Scientist: The target is a CARD domain-containing protein from Anabas testudineus.

Target sequence: MDSETQKLAAVRTQFVSRVSQPVLCKLLDKLLEDRVITEDEMEVISITAHRAEKARMLIDTVRRKGSEASSALISALCEEDPCISTELKLM

Starting minibinder sequence: SEERARRYARLLPHILEQGKKVRGIDLERLREVIELLARAQFGPGEEYLRRALELAELLGEEVEEEDEEAREFYRRLKEIIRRRAARAAAA

Computed backbone of the complex, before any changes:
Amino acid sequence: MDSETQKLAAVRTQFVSRVSQPVLCKLLDKLLEDRVITEDEMEVISITAHRAEKARMLIDTVRRKGSEASSALISALCEEDPCISTELKLM
Amino acid sequence: SEERARRYARLLPHILEQGKKVRGIDLERLREVIELLARAQFGPGEEYLRRALELAELLGEEVEEEDEEAREFYRRLKEIIRRRAARAAAA
């Protein structure tokens, strides 16, 4: 029922520790454009000062939205950072 | 309204809280930007958003070259203001 959401839960720690600030910015832009996250969510996450906290907020927000949102984040991450995505077995 | 007050309670204090974590932020004038954003939610807000953007632009230009986090913080704040201004103009 929630396999994509469970995938994100499994990689959460590595996502937070390894995703770069530039990749986070691109993920936020992509997810907003695809209407996966709302303008309000984008605003709160984007103005958060520390990279790790921003990454936590993004992955947790997406996980709470369900499997389709989780799949969208996985797809966007595979596009924006194939290296980390391969290492996390998301590809 | 209560929904508007709820958004107020999260985004605007969050901006200030995050600004306190970043070296090089002019907190007194950041509070002025936040006040303009708050006023923009009542009635026609385009003028308040224009003034907020002008101040955020000035603050960003005043950031020391080595304060990359402060420069990024103001860049993000300006993006938030610009998107809200665009929505207000389209309404």
């Amino acid at each position: 029922m929630d396999s994509e959401t469970q995938k994100l839960a499994a990689v959460r720690t590595q996502f937070v520790s390894r995703v770069s600030q530039p990749v986070l910015c691109k993920l936020l832009d992509k997810l907003l454009e695809d209407r996966v996250i709302t303008e309000d969510e984008m605003e709160v996450i984007s103005i958060t000062a520390h990279r790790a906290e921003k990454a936590r907020m993004l992955i947790d927000t997406v996980r709470r939205k369900g499997s389709e949102a989780s799949s969208a984040l996985i797809s966007a991450l595979c596009e924006e950072d194939p290296c980390i995505s391969t290492e996390l077995k998301l590809m | 309204s209560e929904e508007r007050a709820r958004r107020y309670a999260r985004l605007l204090p969050h901006i200030l809280e995050q600004g306190k974590k970043v070296r090089g932020i002019d907190l007194e004038r950041l509070r002025e930007v936040i006040e303009l954003l708050a006023r923009a939610q009542f009635g026609p807000g385009e003028e308040y958003l224009r003034r907020a953007l002008e101040l955020a632009e000035l603050l960003g230009e005043e950031v020391e070259e080595e304060d990359e986090e402060a420069r990024e913080f103001y860049r993000r704040l300006k993006e938030i203001i610009r998107r809200r201004a665009a929505r207000a103009a389209a309404a």

Colleague: All structures and binding effects here come from computation, not measurement.

Scientist: What does the first round, H14→Y in the binder's helix 1, do?

Colleague: It is predicted to bind more tightly. Histidine lies against the target's V44 and hydrogen-bonds to its backbone and to T48. Tyrosine gives up the backbone bond, keeps the other contacts and also reaches the target's I47. The larger ring probably covers this hydrophobic patch better, although the binder's K21 loses a salt bridge to the target's E53. This becomes the working design.

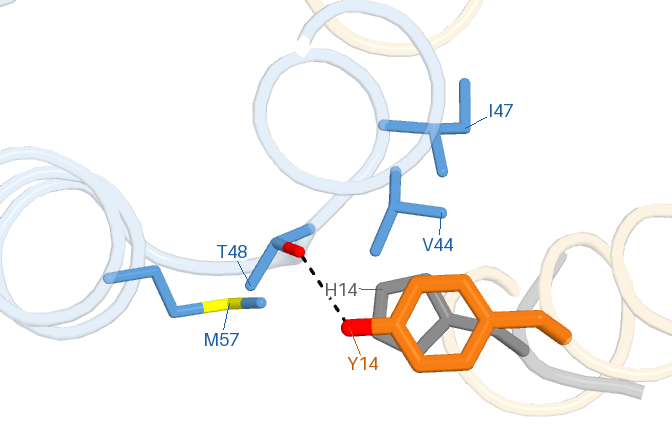
H14→Y beside V44, I47, T48 and M57, with the old side chain gray, the new one orange and target residues blue. These views use one predicted model apiece and draw its polar contacts as dashes; the text goes by what most predictions agree on, which may be fewer bonds.

Scientist: And D26→P, in a binder loop?

Colleague: That replacement is predicted to be neutral. Neither aspartate nor proline makes lasting contact with the target, and the loop apparently accommodates the more rigid residue. The working design keeps D26.

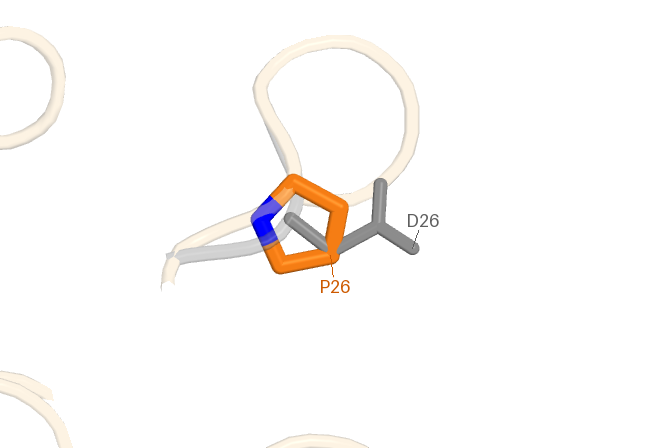
D26→P, with no target residue near enough to draw.

Scientist: What about R7→N with Q18→L, both in helix 1?

Colleague: Computed binding goes down sharply. Asparagine loses the arginine's salt bridge to the target's D40. Leucine touches the target's I47, T48, E53 and M57, but cannot make glutamine's hydrogen bond to the A49 backbone. The binder also shifts, and its Y14 leaves the hydrophobic patch. The lost polar contacts may have held helix 1 in register. Neither replacement is kept.

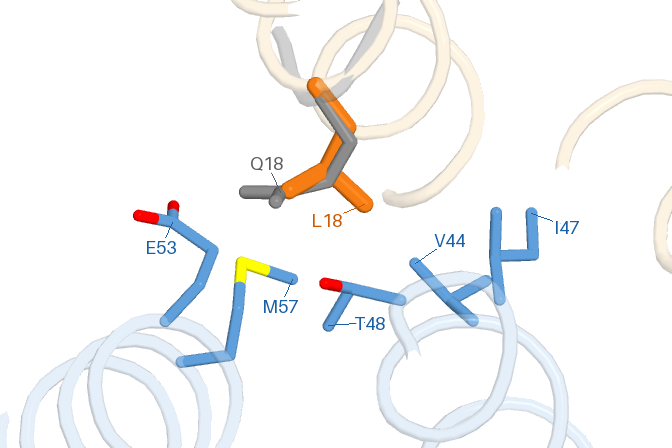
Q18→L near the target's I47, T48, E53 and M57, with the old binder laid onto the new pose.

Scientist: How do E69→Y and I80→L fare in helix 4?

Colleague: Together they are predicted to be deleterious. In the working design, E69 rests against the target's H50 and hydrogen-bonds to both its side chain and its backbone, while tyrosine finds no steady partner. Leucine still touches the target's E43 but misses I47, which isoleucine reaches. Either loss could be responsible, and the pair is dropped.

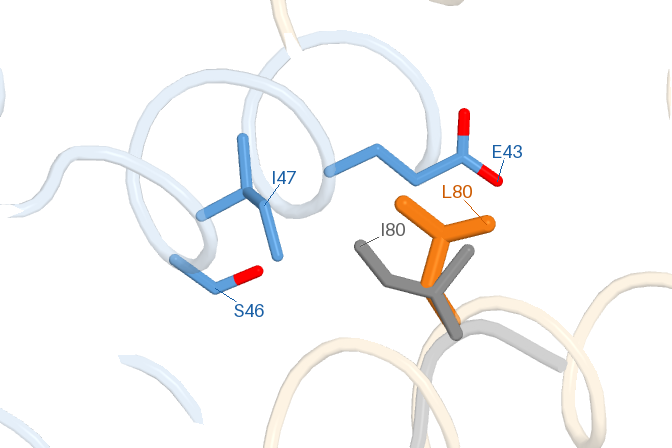
I80→L beside the target's E43, S46 and I47.

Scientist: Suppose the binder gets Y14→V and R84→I?

Colleague: It is predicted to bind much more weakly. Valine only grazes the target's V44 and I47 and has no hydroxyl to bond with T48. In helix 4, isoleucine trades a salt bridge with the target's E43 for a faint touch. Hydrophobic character alone seems insufficient without reach, though the paired replacements blur the cause. The working design stands.

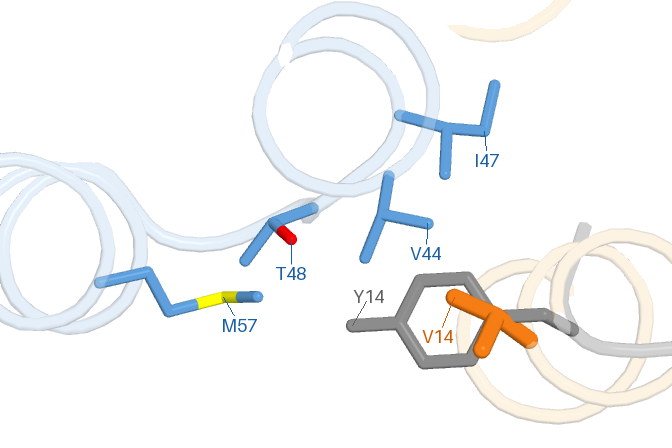
Y14→V facing the target's V44, I47, T48 and M57.

Scientist: What happens with R84→Q and R87→Q, near the end of helix 4?

Colleague: Computed binding goes up. R84 had paired with the target's E43, and R87 with E39 and E43. Now Q84 has no steady contact and Q87 just brushes E39, but the binder's R83 picks up a salt bridge to E43. Elsewhere, the binder's Q18 settles against the target's A49. Perhaps the clustered arginines were competing for the same carboxylates, so that thinning them out helps. Both glutamines enter the working design.

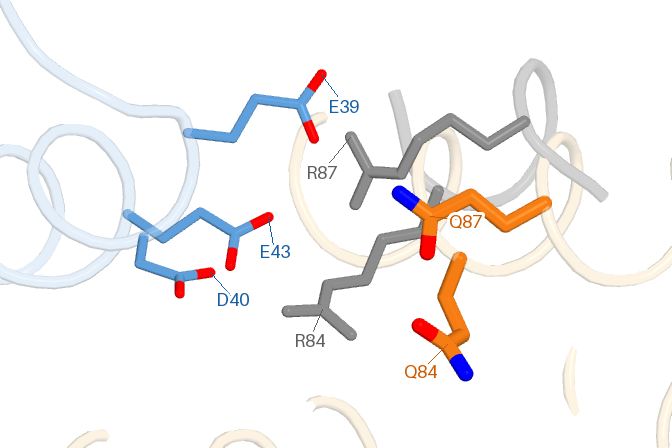
R84→Q and R87→Q opposite the target's E39, D40 and E43.

Scientist: Then R76→Q in the same helix, along with Q84→R?

Colleague: The pair is predicted to stabilize the complex. Glutamine at 76 stays against the target's S46, though it gives up arginine's salt bridge to D29. The restored R84 pairs with the target's E43 again. That may supply the gain, as may removing a positive charge near the target's K54; this round cannot separate them. Both are carried forward, so the working design has Y14, Q76 and Q87, with arginine back at 84.

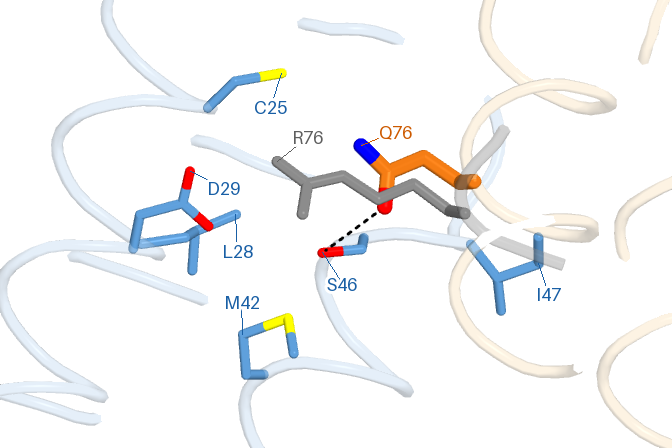
R76→Q among the target's C25, D29, S46 and I47.

Scientist: Where do E69→V and Q76→T take the binder?

Colleague: They are predicted to weaken binding. Threonine keeps the contact with the target's S46 and adds I47, but valine loses the hydrogen bonds to H50 and hardly reaches A49. The binder's Q18, K21 and V22 also come away from A49, suggesting that the hold on this target loop loosens as a whole. Neither is adopted.

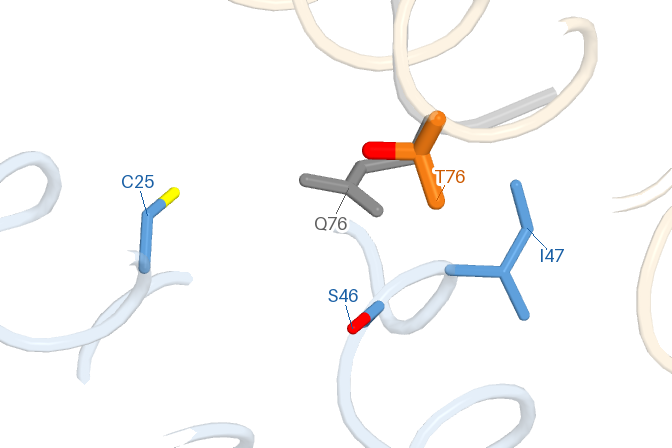
Q76→T beside the target's C25, S46 and I47.

Scientist: And E69→A combined with F73→R, also in helix 4?

Colleague: That is predicted to be severely damaging. Alanine cannot bond to the target's H50 as glutamate does. Phenylalanine had covered the target's I47, whereas arginine, a poor chemical match for that greasy side chain, makes no stable contact. The binder adopts a different pose, plausibly because neighbouring anchors vanish together. The working design is unchanged.

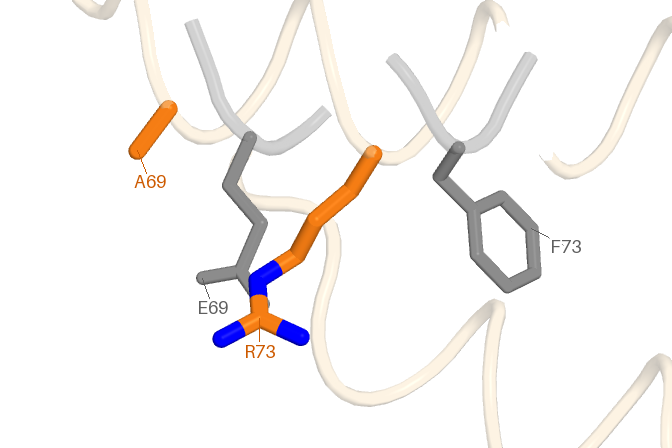
E69→A and F73→R, with the old binder laid onto the new pose and no target residue close enough to draw.

Scientist: What comes of Q76→R with I80→V?

Colleague: Computed binding falls steeply. Arginine touches the target's C25 and S46 but brings its charge close to the target's K54, also positive. Valine, a carbon shorter than isoleucine, keeps E43 and loses I47. The binder's R83 also loses its salt bridge to E43. Repulsion and poorer packing may both contribute, and the pair is discarded.

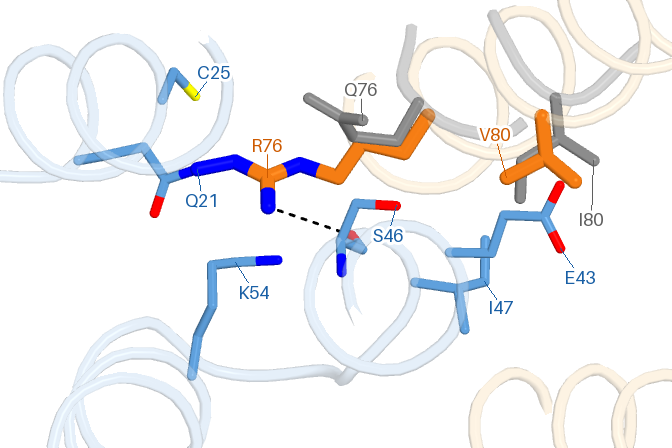
Q76→R and I80→V with the target's C25, E43, S46, I47 and K54.

Scientist: How about F73→Y and R75→K in the binder?

Colleague: These are predicted to be tolerated, with essentially no change. Tyrosine lies on the target's I47 as phenylalanine does, so the ring seems to be what counts. R75 only skims the target's C25, leaving little to lose when lysine makes no contact. The working design retains F73 and R75.

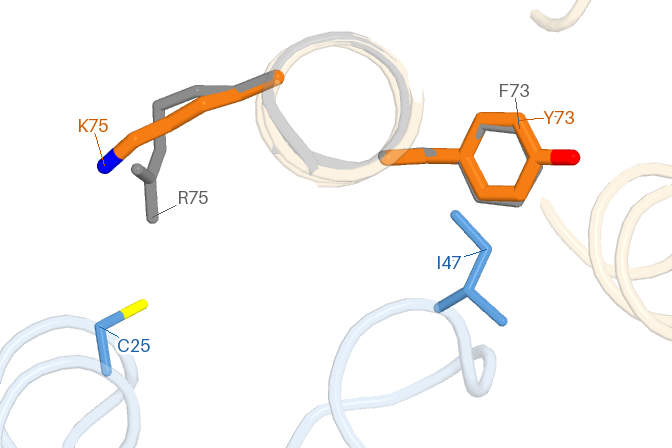
F73→Y and R75→K near the target's C25 and I47.

Scientist: What if Y14→R accompanies Q76→R?

Colleague: The pair is predicted to destabilize the complex greatly. R14 looks well connected: it keeps tyrosine's partners on the target and adds M57, a hydrogen bond to the V44 backbone and a salt bridge to E53. R76 gains a hydrogen bond to the target's S46 backbone, but again sits near K54. Meanwhile, the binder's R7, I15 and Q18 lose contacts with D40, I47 and A49, respectively. Those losses and the like charges may outweigh the additions, as may the cost of placing a charge on a hydrophobic patch. Neither arginine stays.

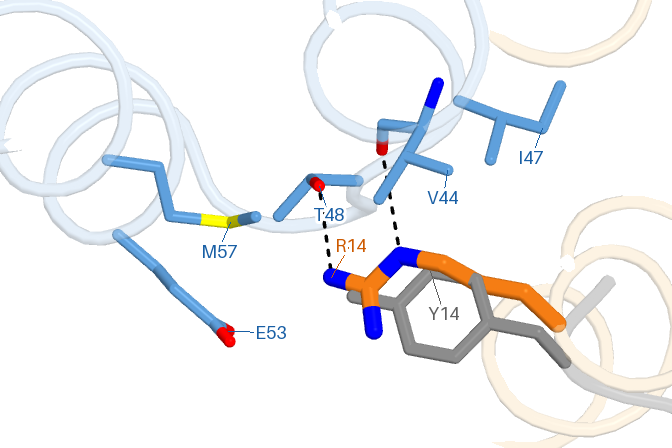
Y14→R against the target's V44, I47, T48, E53 and M57.

Scientist: What is the effect of the binder's R83→Y and Q87→R?

Colleague: The result is predicted to bind more weakly. In the working design, R83 forms salt bridges with the target's E39 and E43, and Q87 hydrogen-bonds to E39. Tyrosine touches and hydrogen-bonds to E39 alone. R87 does pair with E39, but apparently cannot make up for an arginine spanning the two glutamates. R83 and Q87 remain.

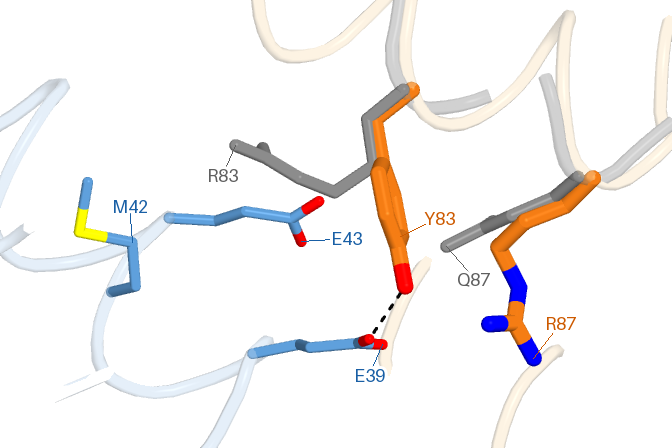
R83→Y and Q87→R beside the target's E39, M42 and E43.

Scientist: And E69→K by itself?

Colleague: It is predicted to be deleterious. Lysine cannot accept hydrogen bonds as glutamate does, and contact with the target's H50 disappears. The binder's Q18 and K21 also leave the target's A49. As a lone replacement, this shows that E69 matters to the prediction, probably by securing that loop. Glutamate stays.

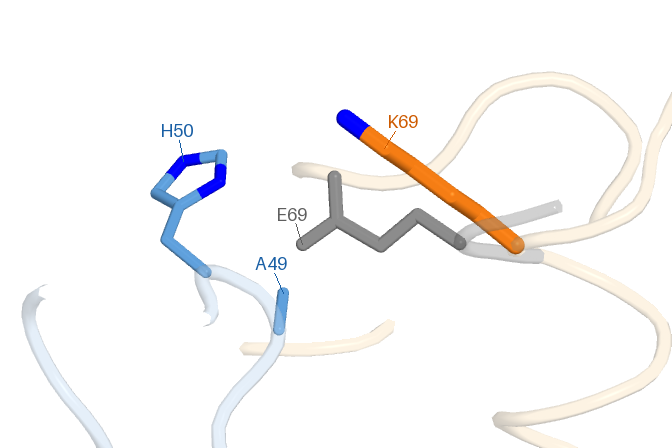
E69→K near the target's A49 and H50.

Scientist: What does K21→E in helix 1 do alongside I80→V?

Colleague: Computed binding drops a long way. Lysine had rested on the target's A49, while glutamate touches H50 instead. Valine again falls short of the target's I47, and the binder's R83 loses its salt bridges to E39 and E43. The recurring pattern suggests that I80 helps seat helix 4, although the charge reversal at 21 could contribute too. Both are set aside.

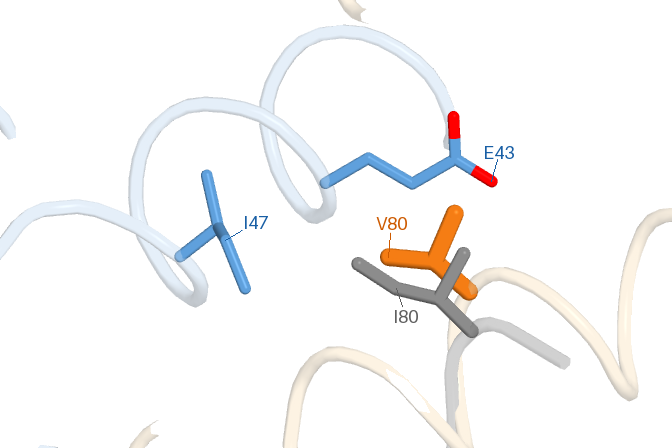
I80→V beside the target's E43 and I47.

Scientist: How does the binder respond to Q76→K and R84→S?

Colleague: That combination is predicted to be damaging. Lysine touches the target's S46 just as glutamine does, but the short serine loses the salt bridge to E43. That is the visible cost, though the added charge at 76 might also matter. The working design keeps Q76 and R84.

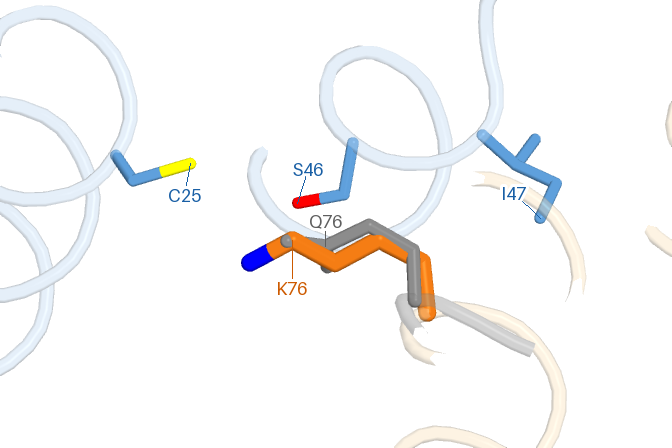
Q76→K near the target's C25, S46 and I47.

Scientist: And E69→A together with Q76→L?

Colleague: The binder is predicted to bind far more weakly. Leucine preserves the contact with the target's S46, but alanine gives up H50. The binder's Q18, K21 and V22 leave the target's A49, with K21 turning to H50 and E53. This resembles the other losses of E69, though leucine's share is unknown. The pair is not kept.

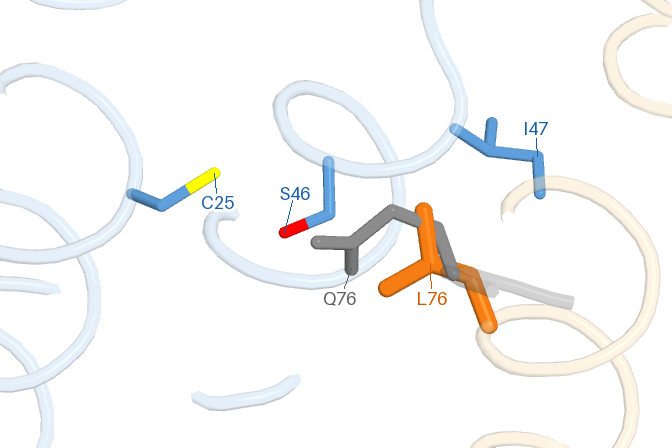
Q76→L near the target's C25, S46 and I47.

Scientist: Which design comes out best overall?

Colleague: The one carrying H14→Y, R76→Q and R87→Q. It has a confidently modelled interface and is predicted to bind much more tightly than the start.

Final sequence: SEERARRYARLLPYILEQGKKVRGIDLERLREVIELLARAQFGPGEEYLRRALELAELLGEEVEEEDEEAREFYRQLKEIIRRRAAQAAAA

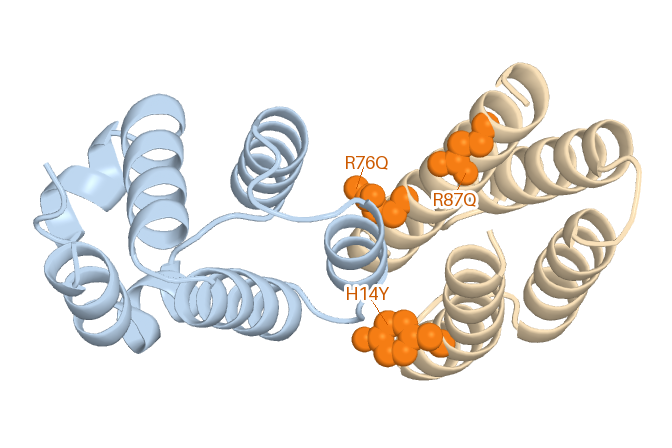
The final complex, with the target pale blue, the binder pale orange and side chains that differ from the start as orange spheres.

Scientist: So what does this target want from a binder?

Colleague: The predictions favor hydrophobic cover for the target's I47, supplied by the binder's Y14, I15, F73 and I80. Tyrosine at 14 also reaches V44 and bonds to T48, and either phenylalanine or tyrosine suits 73. At the target's T48–H50 loop, they favor glutamate at binder position 69 for H50 and glutamine at 18 for the A49 backbone, with K21 and V22 alongside.

For the target's acidic D40, E39 and E43, they favor arginines at binder positions 7, 83 and 84, with a neutral glutamine at 87. Glutamine is also preferred at 76, against the target's S46.

They disfavor losing E69, shortening the side chains at 14 or 80, putting arginine in place of the aromatic rings, and placing positive charge near the target's K54. Apart from the effects of H14→Y and E69→K, these preferences rest on paired replacements or modelled contacts, so each position's share is less certain.